# Review of minibinder substitutions against Major surface protein 3

The target was Major surface protein 3 from Burkholderiaceae.

Target sequence: MTSDDTQKQDAQKPGAGSSQPDLESLNAALSHVDEGVKSGKIAAGAAKGLVFSLVETLGALVGDPDLPQHARSGYEGLLEAARELRAKLEH

Starting binder: SEAERKEYYKLRNRMVNILERMARKDKLKVTKGLSPEERERRIEKAKSEIRARFDKTEKLYKKEIDAN

The two are predicted to dock like this:
């Protein structure tokens, strides 16, 4: 077996110093919640609480006057994804 | 069930850790003129606020988290 370090390291966004890899990781965590509910690994009620906490926290970060301007769209995109999952779990 | 409760805390802690890293990066960008001690205070405040929000909501959903 070859040493396969093909971990996707798409953090090459020059000059940004941004949270893009963290945004991708948080998106993955959100997808894991969705999959966990579908597969029964996490209770739907617990998932609702978790997604609610994420929505509240992202909302506060977006509303923070210290938020770097160029980071706003990434936070807003993830906030929208979290809101969509929250709505899905409420049905 | 205990397995479902453990999965909840695993995902919760993962999300909190990611959010704290993001907040640290943002605070470092906007505090470049401040002393290292003041920067760290602002970073720790932001991290504390993230944890507080997750703790508050966890209390609201505690019965559903602990269900079964």
């Amino acid at each position: 077996m070859t040493s396969d370090d093909t971990q996707k390291q798409d953090a090459q966004k020059p000059g940004a110093g941004s949270s893009q890899p963290d945004l991708e990781s948080l998106n993955a965590a959100l997808s894991h919640v969705d999959e966990g509910v579908k597969s029964g690994k996490i209770a739907a009620g617990a998932a609702k609480g978790l997604v609610f906490s994420l929505v509240e926290t992202l909302g506060a970060l977006v509303g923070d006057p210290d938020l770097p301007q160029h980071a706003r769209s990434g936070y807003e995109g993830l906030l929208e994804a979290a809101r969509e999952l929250r709505a899905k779990l409420e049905h | 069930s205990e397995a479902e409760r453990k999965e909840y805390y695993k995902l919760r802690n993962r999300m909190v850790n990611i959010l704290e890293r993001m907040a640290r990066k943002d605070k470092l960008k906007v505090t470049k003129g401040l002393s290292p001690e003041e920067r760290e205070r602002r970073i720790e405040k932001a991290k504390s606020e993230i944890r507080a929000r997750f703790d508050k909501t966890e209390k609201l959903y505690k019965k559903e988290i602990d269900a079964n």

All structures, and all verdicts on whether binding rose, fell or held, were computed rather than measured.

## R21K and F54K

In the starting binder, Arg21 on helix 1 formed a salt bridge with target Asp22, and Phe54 on helix 2 lay against target Leu50, Ser53 and Thr57. With lysine at both positions, predicted affinity was lower. Lys21 kept the bridge, whereas Lys54 only grazed Ser53, so losing the ring's hydrophobic packing was the likelier cause.

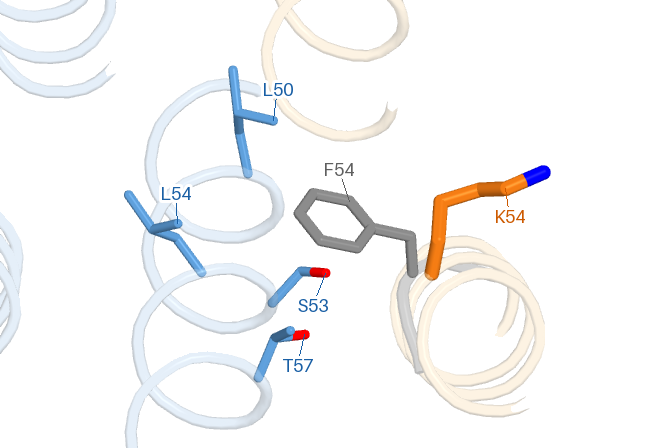
F54K beside target Leu50, Ser53, Leu54 and Thr57, with the old side chain gray, the new one orange and target residues blue. The close-ups each come from a single predicted structure, whose polar contacts are dashed; the text follows the consensus of the predictions, so the two can differ.

## Y8I, L11Y and I18W

Along binder helix 1, Tyr8 touched target Ile42, Ala46 and Leu50; Leu11 touched target Val33; and Ile18 touched target Asp22, Ser25 and Leu26. The substitutions were predicted to be tolerated, leaving the starting design as the current lead. Ile8 kept the same partners, both new rings reached target Ala29, and Tyr11 added target His32 and Ile42. Reduced packing at binder Tyr61 may have offset these gains.

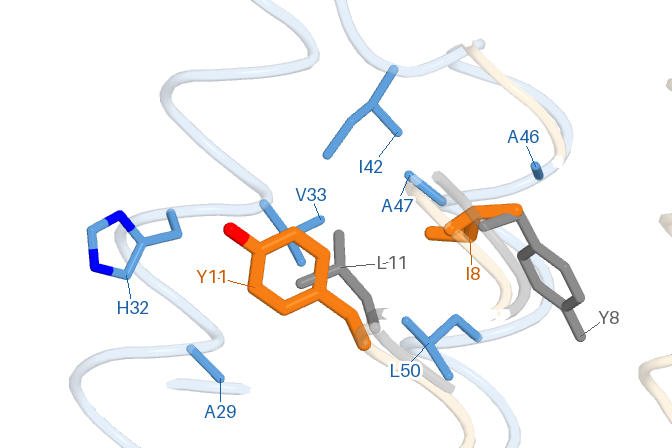
L11Y and Y8I among target Ala29, His32, Val33, Ile42, Ala46 and Leu50.

## K29E and V30T

At the end of binder helix 1, Lys29 rested on target Pro68 and hydrogen-bonded to His70, while Val30 touched target Asp66 and Pro68. The pair was predicted to be advantageous, and this candidate became the current lead. Glu29 kept those contacts and also packed against His70, and Thr30 added a hydrogen bond to the Asp66 backbone. Threonine offers a hydroxyl within valine's shape, which may suit this target loop, though neither substitution was tested alone.

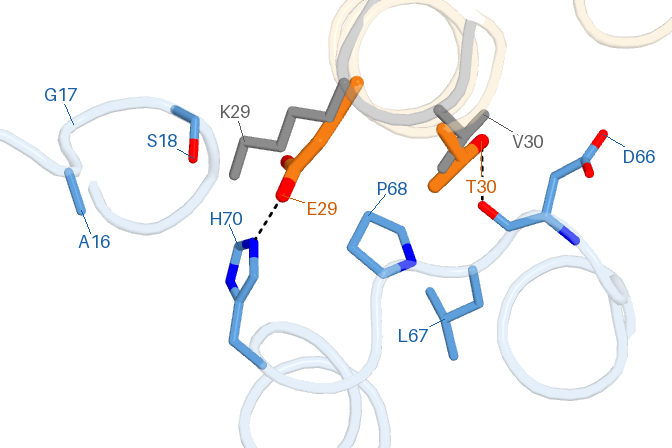
K29E and V30T near target Asp66, Leu67, Pro68 and His70.

## E29Y and I50L

Binder Glu29 touched target Pro68 and hydrogen-bonded to His70; binder Ile50, on helix 2, met target Thr57. Replacing both lowered predicted affinity. Tyr29 and Leu50 preserved the packing, but the His70 hydrogen bond disappeared, as did the one from binder Thr30 to target Asp66. Weaker polar anchoring of the loop probably contributed.

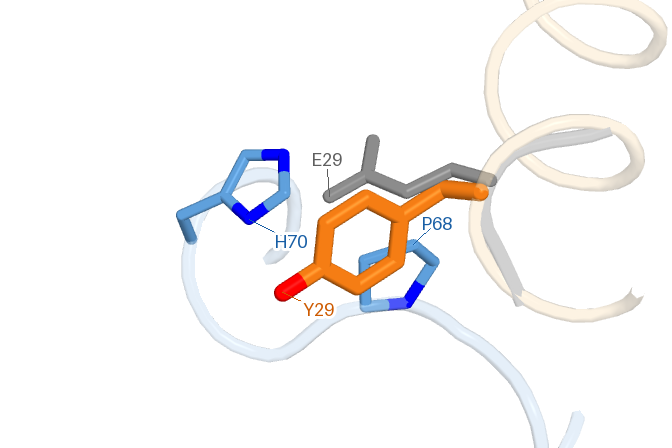
E29Y with target Pro68 and His70.

## A3W, M22Y and F54L

Binder Ala3, early in helix 1, only brushed target Lys41. Binder Met22 sat against target Asp22, Leu26 and Tyr75, and binder Phe54 against target Leu50 and Ser53. This candidate was predicted to be severely damaging. No reliable bound arrangement emerged, so contacts could not explain the loss. A rigid tyrosine may have fitted poorly where methionine could flex, but any of the substitutions could have contributed.

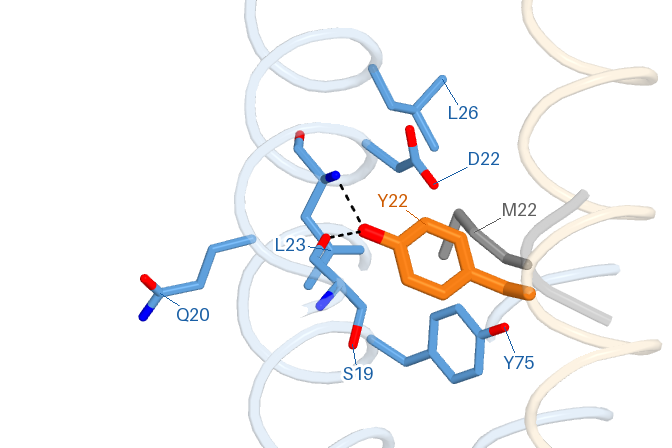
M22Y amid target Asp22, Leu23, Leu26 and Tyr75.

## L11D and T30V

In the current lead, Leu11 contacted target His32 and Val33, and Thr30 touched target Pro68 and bonded to the Asp66 backbone. Predicted affinity hardly moved, and neither substitution was kept. Asp11 gained a hydrogen bond to His32, while Val30 lacked the backbone bond. The effects may have cancelled, or both may have been small.

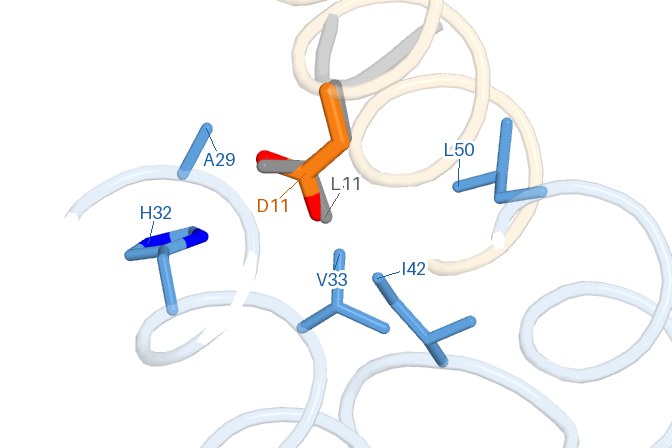
L11D facing target Ala29, His32, Val33, Ile42 and Leu50.

## E4Q, R12K and Y61F

On binder helix 1, Glu4 lay against target Lys41 and Ile42, and Arg12 against target Leu50; on helix 2, Tyr61 covered target Gly45 and Gly49. These conservative substitutions were predicted to be tolerated but were not adopted. Gln4 added a hydrogen bond to the backbone of target Gly40, Lys12 stayed on Leu50, and Phe61 met target Lys48 and Gly49. Similar shapes probably preserved most of the packing.

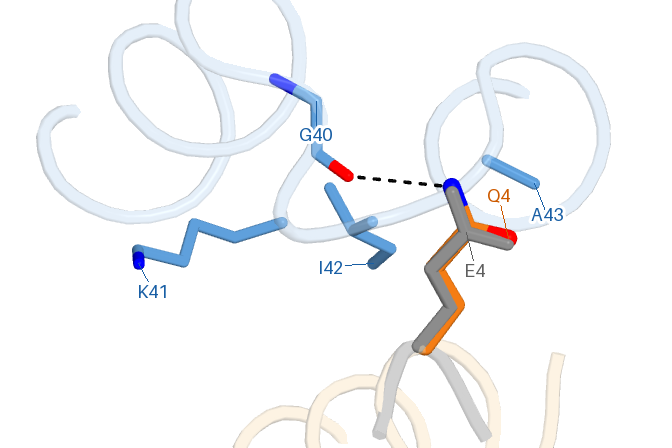
E4Q alongside target Gly40, Lys41, Ile42 and Ala43.

## L11M and K25N

Binder Leu11 touched target His32 and Val33. Farther along helix 1, Lys25 formed a salt bridge with target Asp22 and a hydrogen bond to the Ser18 backbone. The candidate roughly matched the current lead in predicted affinity and was set aside. Met11 extended to target Ile42 and Leu50, while Asn25 touched only target Gly17, so added hydrophobic contact may have balanced the lost polar bonds.

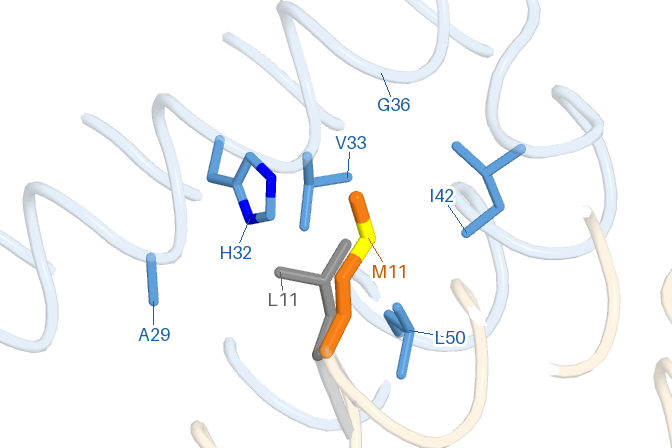
L11M surrounded by target His32, Val33, Ile42 and Leu50.

## R14N and D26M

On binder helix 1, Arg14 hydrogen-bonded to target His32, while Asp26 touched target Pro68 and hydrogen-bonded to Tyr75. Replacing them was predicted to be tolerated, and the current lead stood. Asn14 scarcely reached the target, but Met26 spread across target Leu61, Asp64, Asp66, Leu67 and Tyr75. That packing plausibly compensated for the lost hydrogen bonds, including the one from binder Thr30.

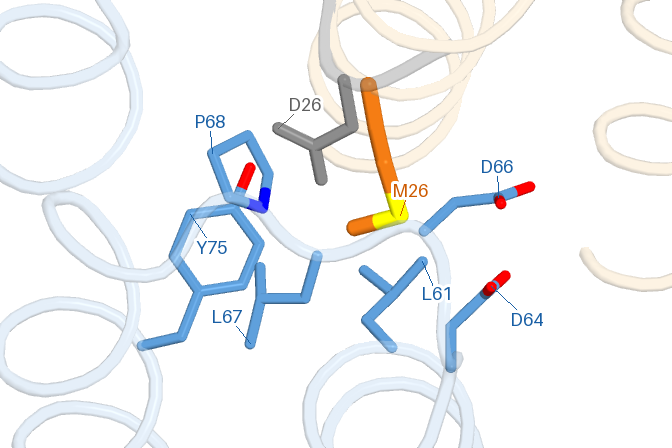
D26M with target Leu61, Asp64, Asp66, Leu67, Pro68 and Tyr75.

## E4Q and A23V

Binder Glu4 contacted target Lys41 and Ile42, and Ala23, later in the same helix, skimmed target Leu61. Predicted affinity was essentially unchanged, so neither substitution was carried forward. Gln4 again bonded to the backbone of target Gly40, and Val23 settled against Leu61. These extra contacts apparently added little.

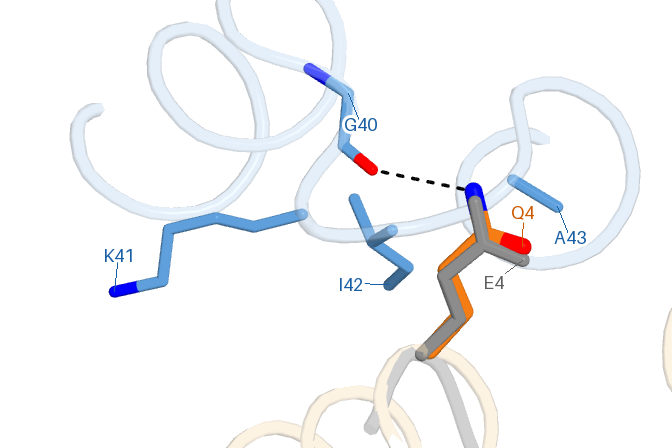
E4Q next to target Gly40 through Ala43.

## R14L and R53D

Binder Arg14 hydrogen-bonded to target His32. On helix 2, binder Arg53 lay along target Glu56 and Thr57 and made a backbone hydrogen bond with Ser53. Exchanging both arginines was predicted to be damaging. Neither replacement held a stable contact, and the binder shifted, losing its packing at Glu4. Aspartate may also have been repelled by Glu56, although the substitutions' effects could not be separated.

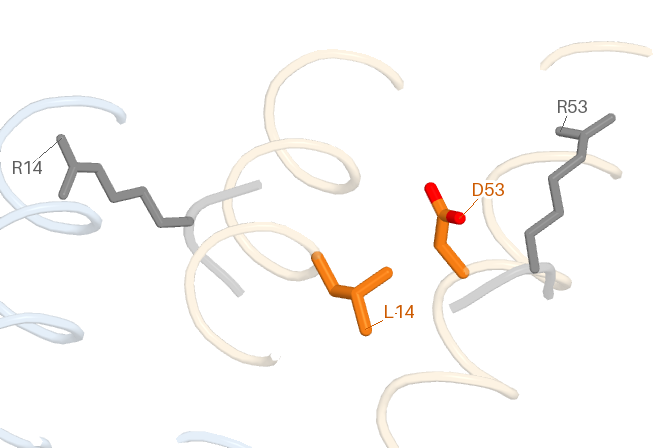
R53D and R14L, with the old binder superimposed on the new pose.

## E7D, K27H and Y61T

On binder helix 1, Glu7 touched target Lys41, and Lys27 formed salt bridges with target Asp64 and Asp66. Binder Tyr61 lay over target Gly45 and Gly49. Predicted affinity was lower for this candidate. Asp7 and His27 made only glancing contact, and Thr61 met target Ala46 instead. Losing the salt bridges and the ring over the glycines probably mattered.

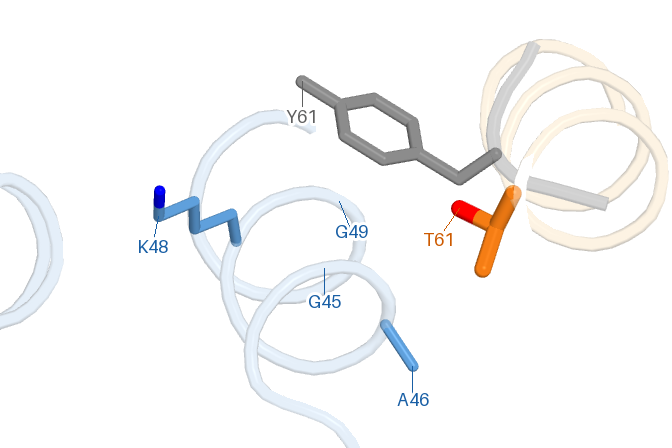
Y61T near target Gly45, Ala46, Lys48 and Gly49.

## R12M, I18V and E64Y

Binder Arg12 contacted target Leu50, and binder Ile18 contacted target Asp22, Ser25 and Leu26. Late in binder helix 2, Glu64 touched target Gly45 and bonded to its backbone. Predicted affinity was higher, making this candidate the current lead. Met12 and Val18 retained their partners, Tyr64 lay on Gly45 and Ala46 without the hydrogen bond, and binder Met15 reached target Leu54. An aromatic ring over small residues may have helped, but its contribution was not isolated.

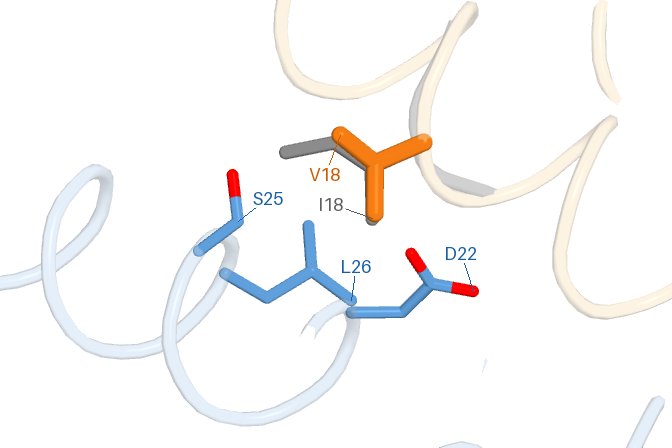
I18V opposite target Asp22, Ser25 and Leu26.

## L19P, M22L and A23S

Within binder helix 1, Leu19 nestled against target Leu26, Leu54 and Thr57; Met22 met target Asp22, Leu26 and Tyr75; and Ala23 grazed target Leu61. The substitutions left predicted affinity far lower. The complex could not be modelled with confidence, leaving no contacts to interpret. Proline, which lacks the backbone hydrogen that a helix needs, was the main suspect, though the other substitutions could not be cleared.

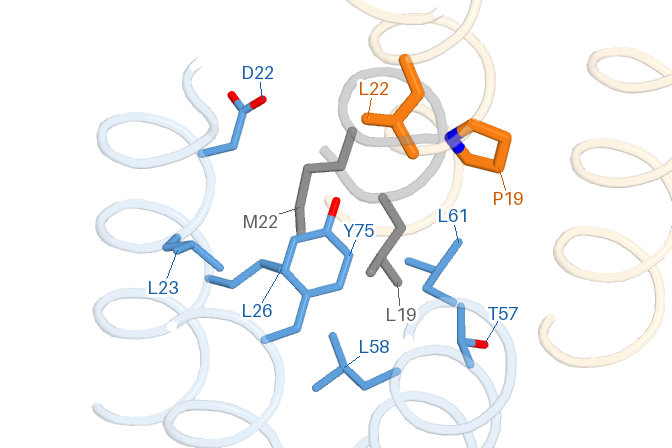
M22L and L19P, overlaid on the earlier design's pose, near target Asp22, Leu26, Thr57 and Tyr75.

## E4M and M12R

Binder Glu4 rested on target Lys41 and Ile42, and binder Met12, here returned to arginine, on target Leu50. The combination was predicted to be advantageous and became the current lead. Met4 additionally reached target Ala43, and binder Thr57 gained a hydrogen bond to the backbone of target Gly49. Since position 12 touched Leu50 either way, nonpolar packing by Met4 seemed the likelier reason.

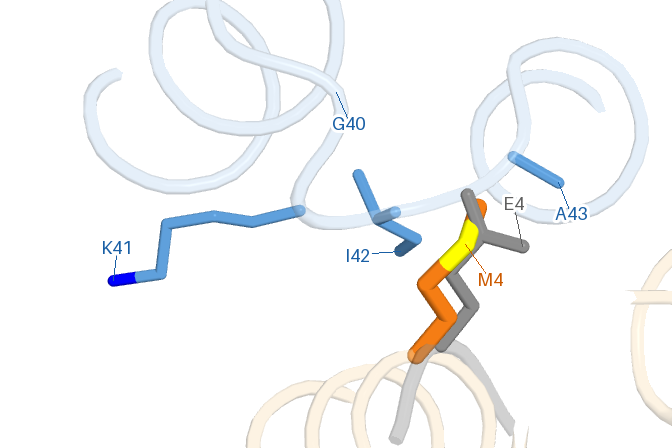
E4M beside target Gly40, Lys41, Ile42 and Ala43.

## M4D, T31R and R53Y

Binder Met4 covered target Lys41 through Ala43, Thr31 in the binder's loop brushed target Asp66, and binder Arg53 engaged target Ser53, Glu56 and Thr57. Together the substitutions were predicted to be damaging. Asp4 nearly lost touch with the target, Arg31 found no lasting partner, and Tyr53 kept the arginine's contacts. Short, charged aspartate probably could not replace methionine's packing, though binder Leu19 and Glu29 also lost contacts.

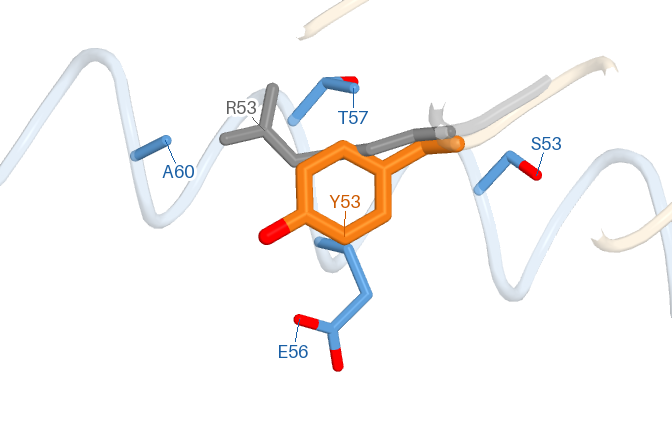
R53Y with target Ser53, Glu56, Thr57 and Ala60.

## The final design and what the target wants

The best design carried E4M, I18V, K29E, V30T and E64Y. Its predicted affinity was far higher than the starting binder's, and its interface was modelled with confidence.

Final sequence: SEAMRKEYYKLRNRMVNVLERMARKDKLETTKGLSPEERERRIEKAKSEIRARFDKTEKLYKKYIDAN

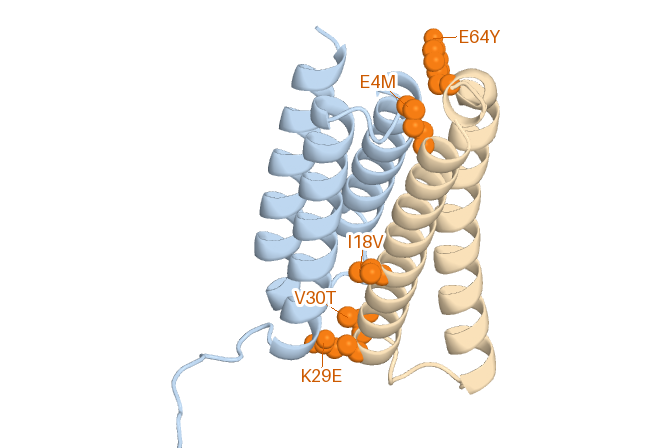
The final complex, with the target pale blue, the binder pale orange and side chains that differ from the start as orange spheres.

The predictions favored a hydrophobic core, with binder Tyr8, Met15, Val18, Leu19, Met22 and Phe54 covering target Leu26, Leu50 and Leu54. Beside it, they favored methionine at binder position 4 against the target's Lys41 to Ala43 loop, and aromatic rings at binder positions 61 and 64 over target Gly45 and Gly49.

Among polar contacts, the preferred design set binder Arg21 and Lys25 against target Asp22, binder Lys27 against target Asp64 and Asp66, and binder Arg53 along target Glu56. Binder Glu29 and Thr30 supplied hydrogen bonds to target His70 and the Asp66 backbone. Binder position 11 accepted varied chemistry, and position 12 accepted several long side chains.

The predictions argued against proline within helix 1, lysine at binder position 54, aspartate at 4 or 53, and giving up the polar bonds at 27 or 29. Both candidates that replaced binder Met22 fared very poorly. Because substitutions always came in groups, each of these preferences remained an inference.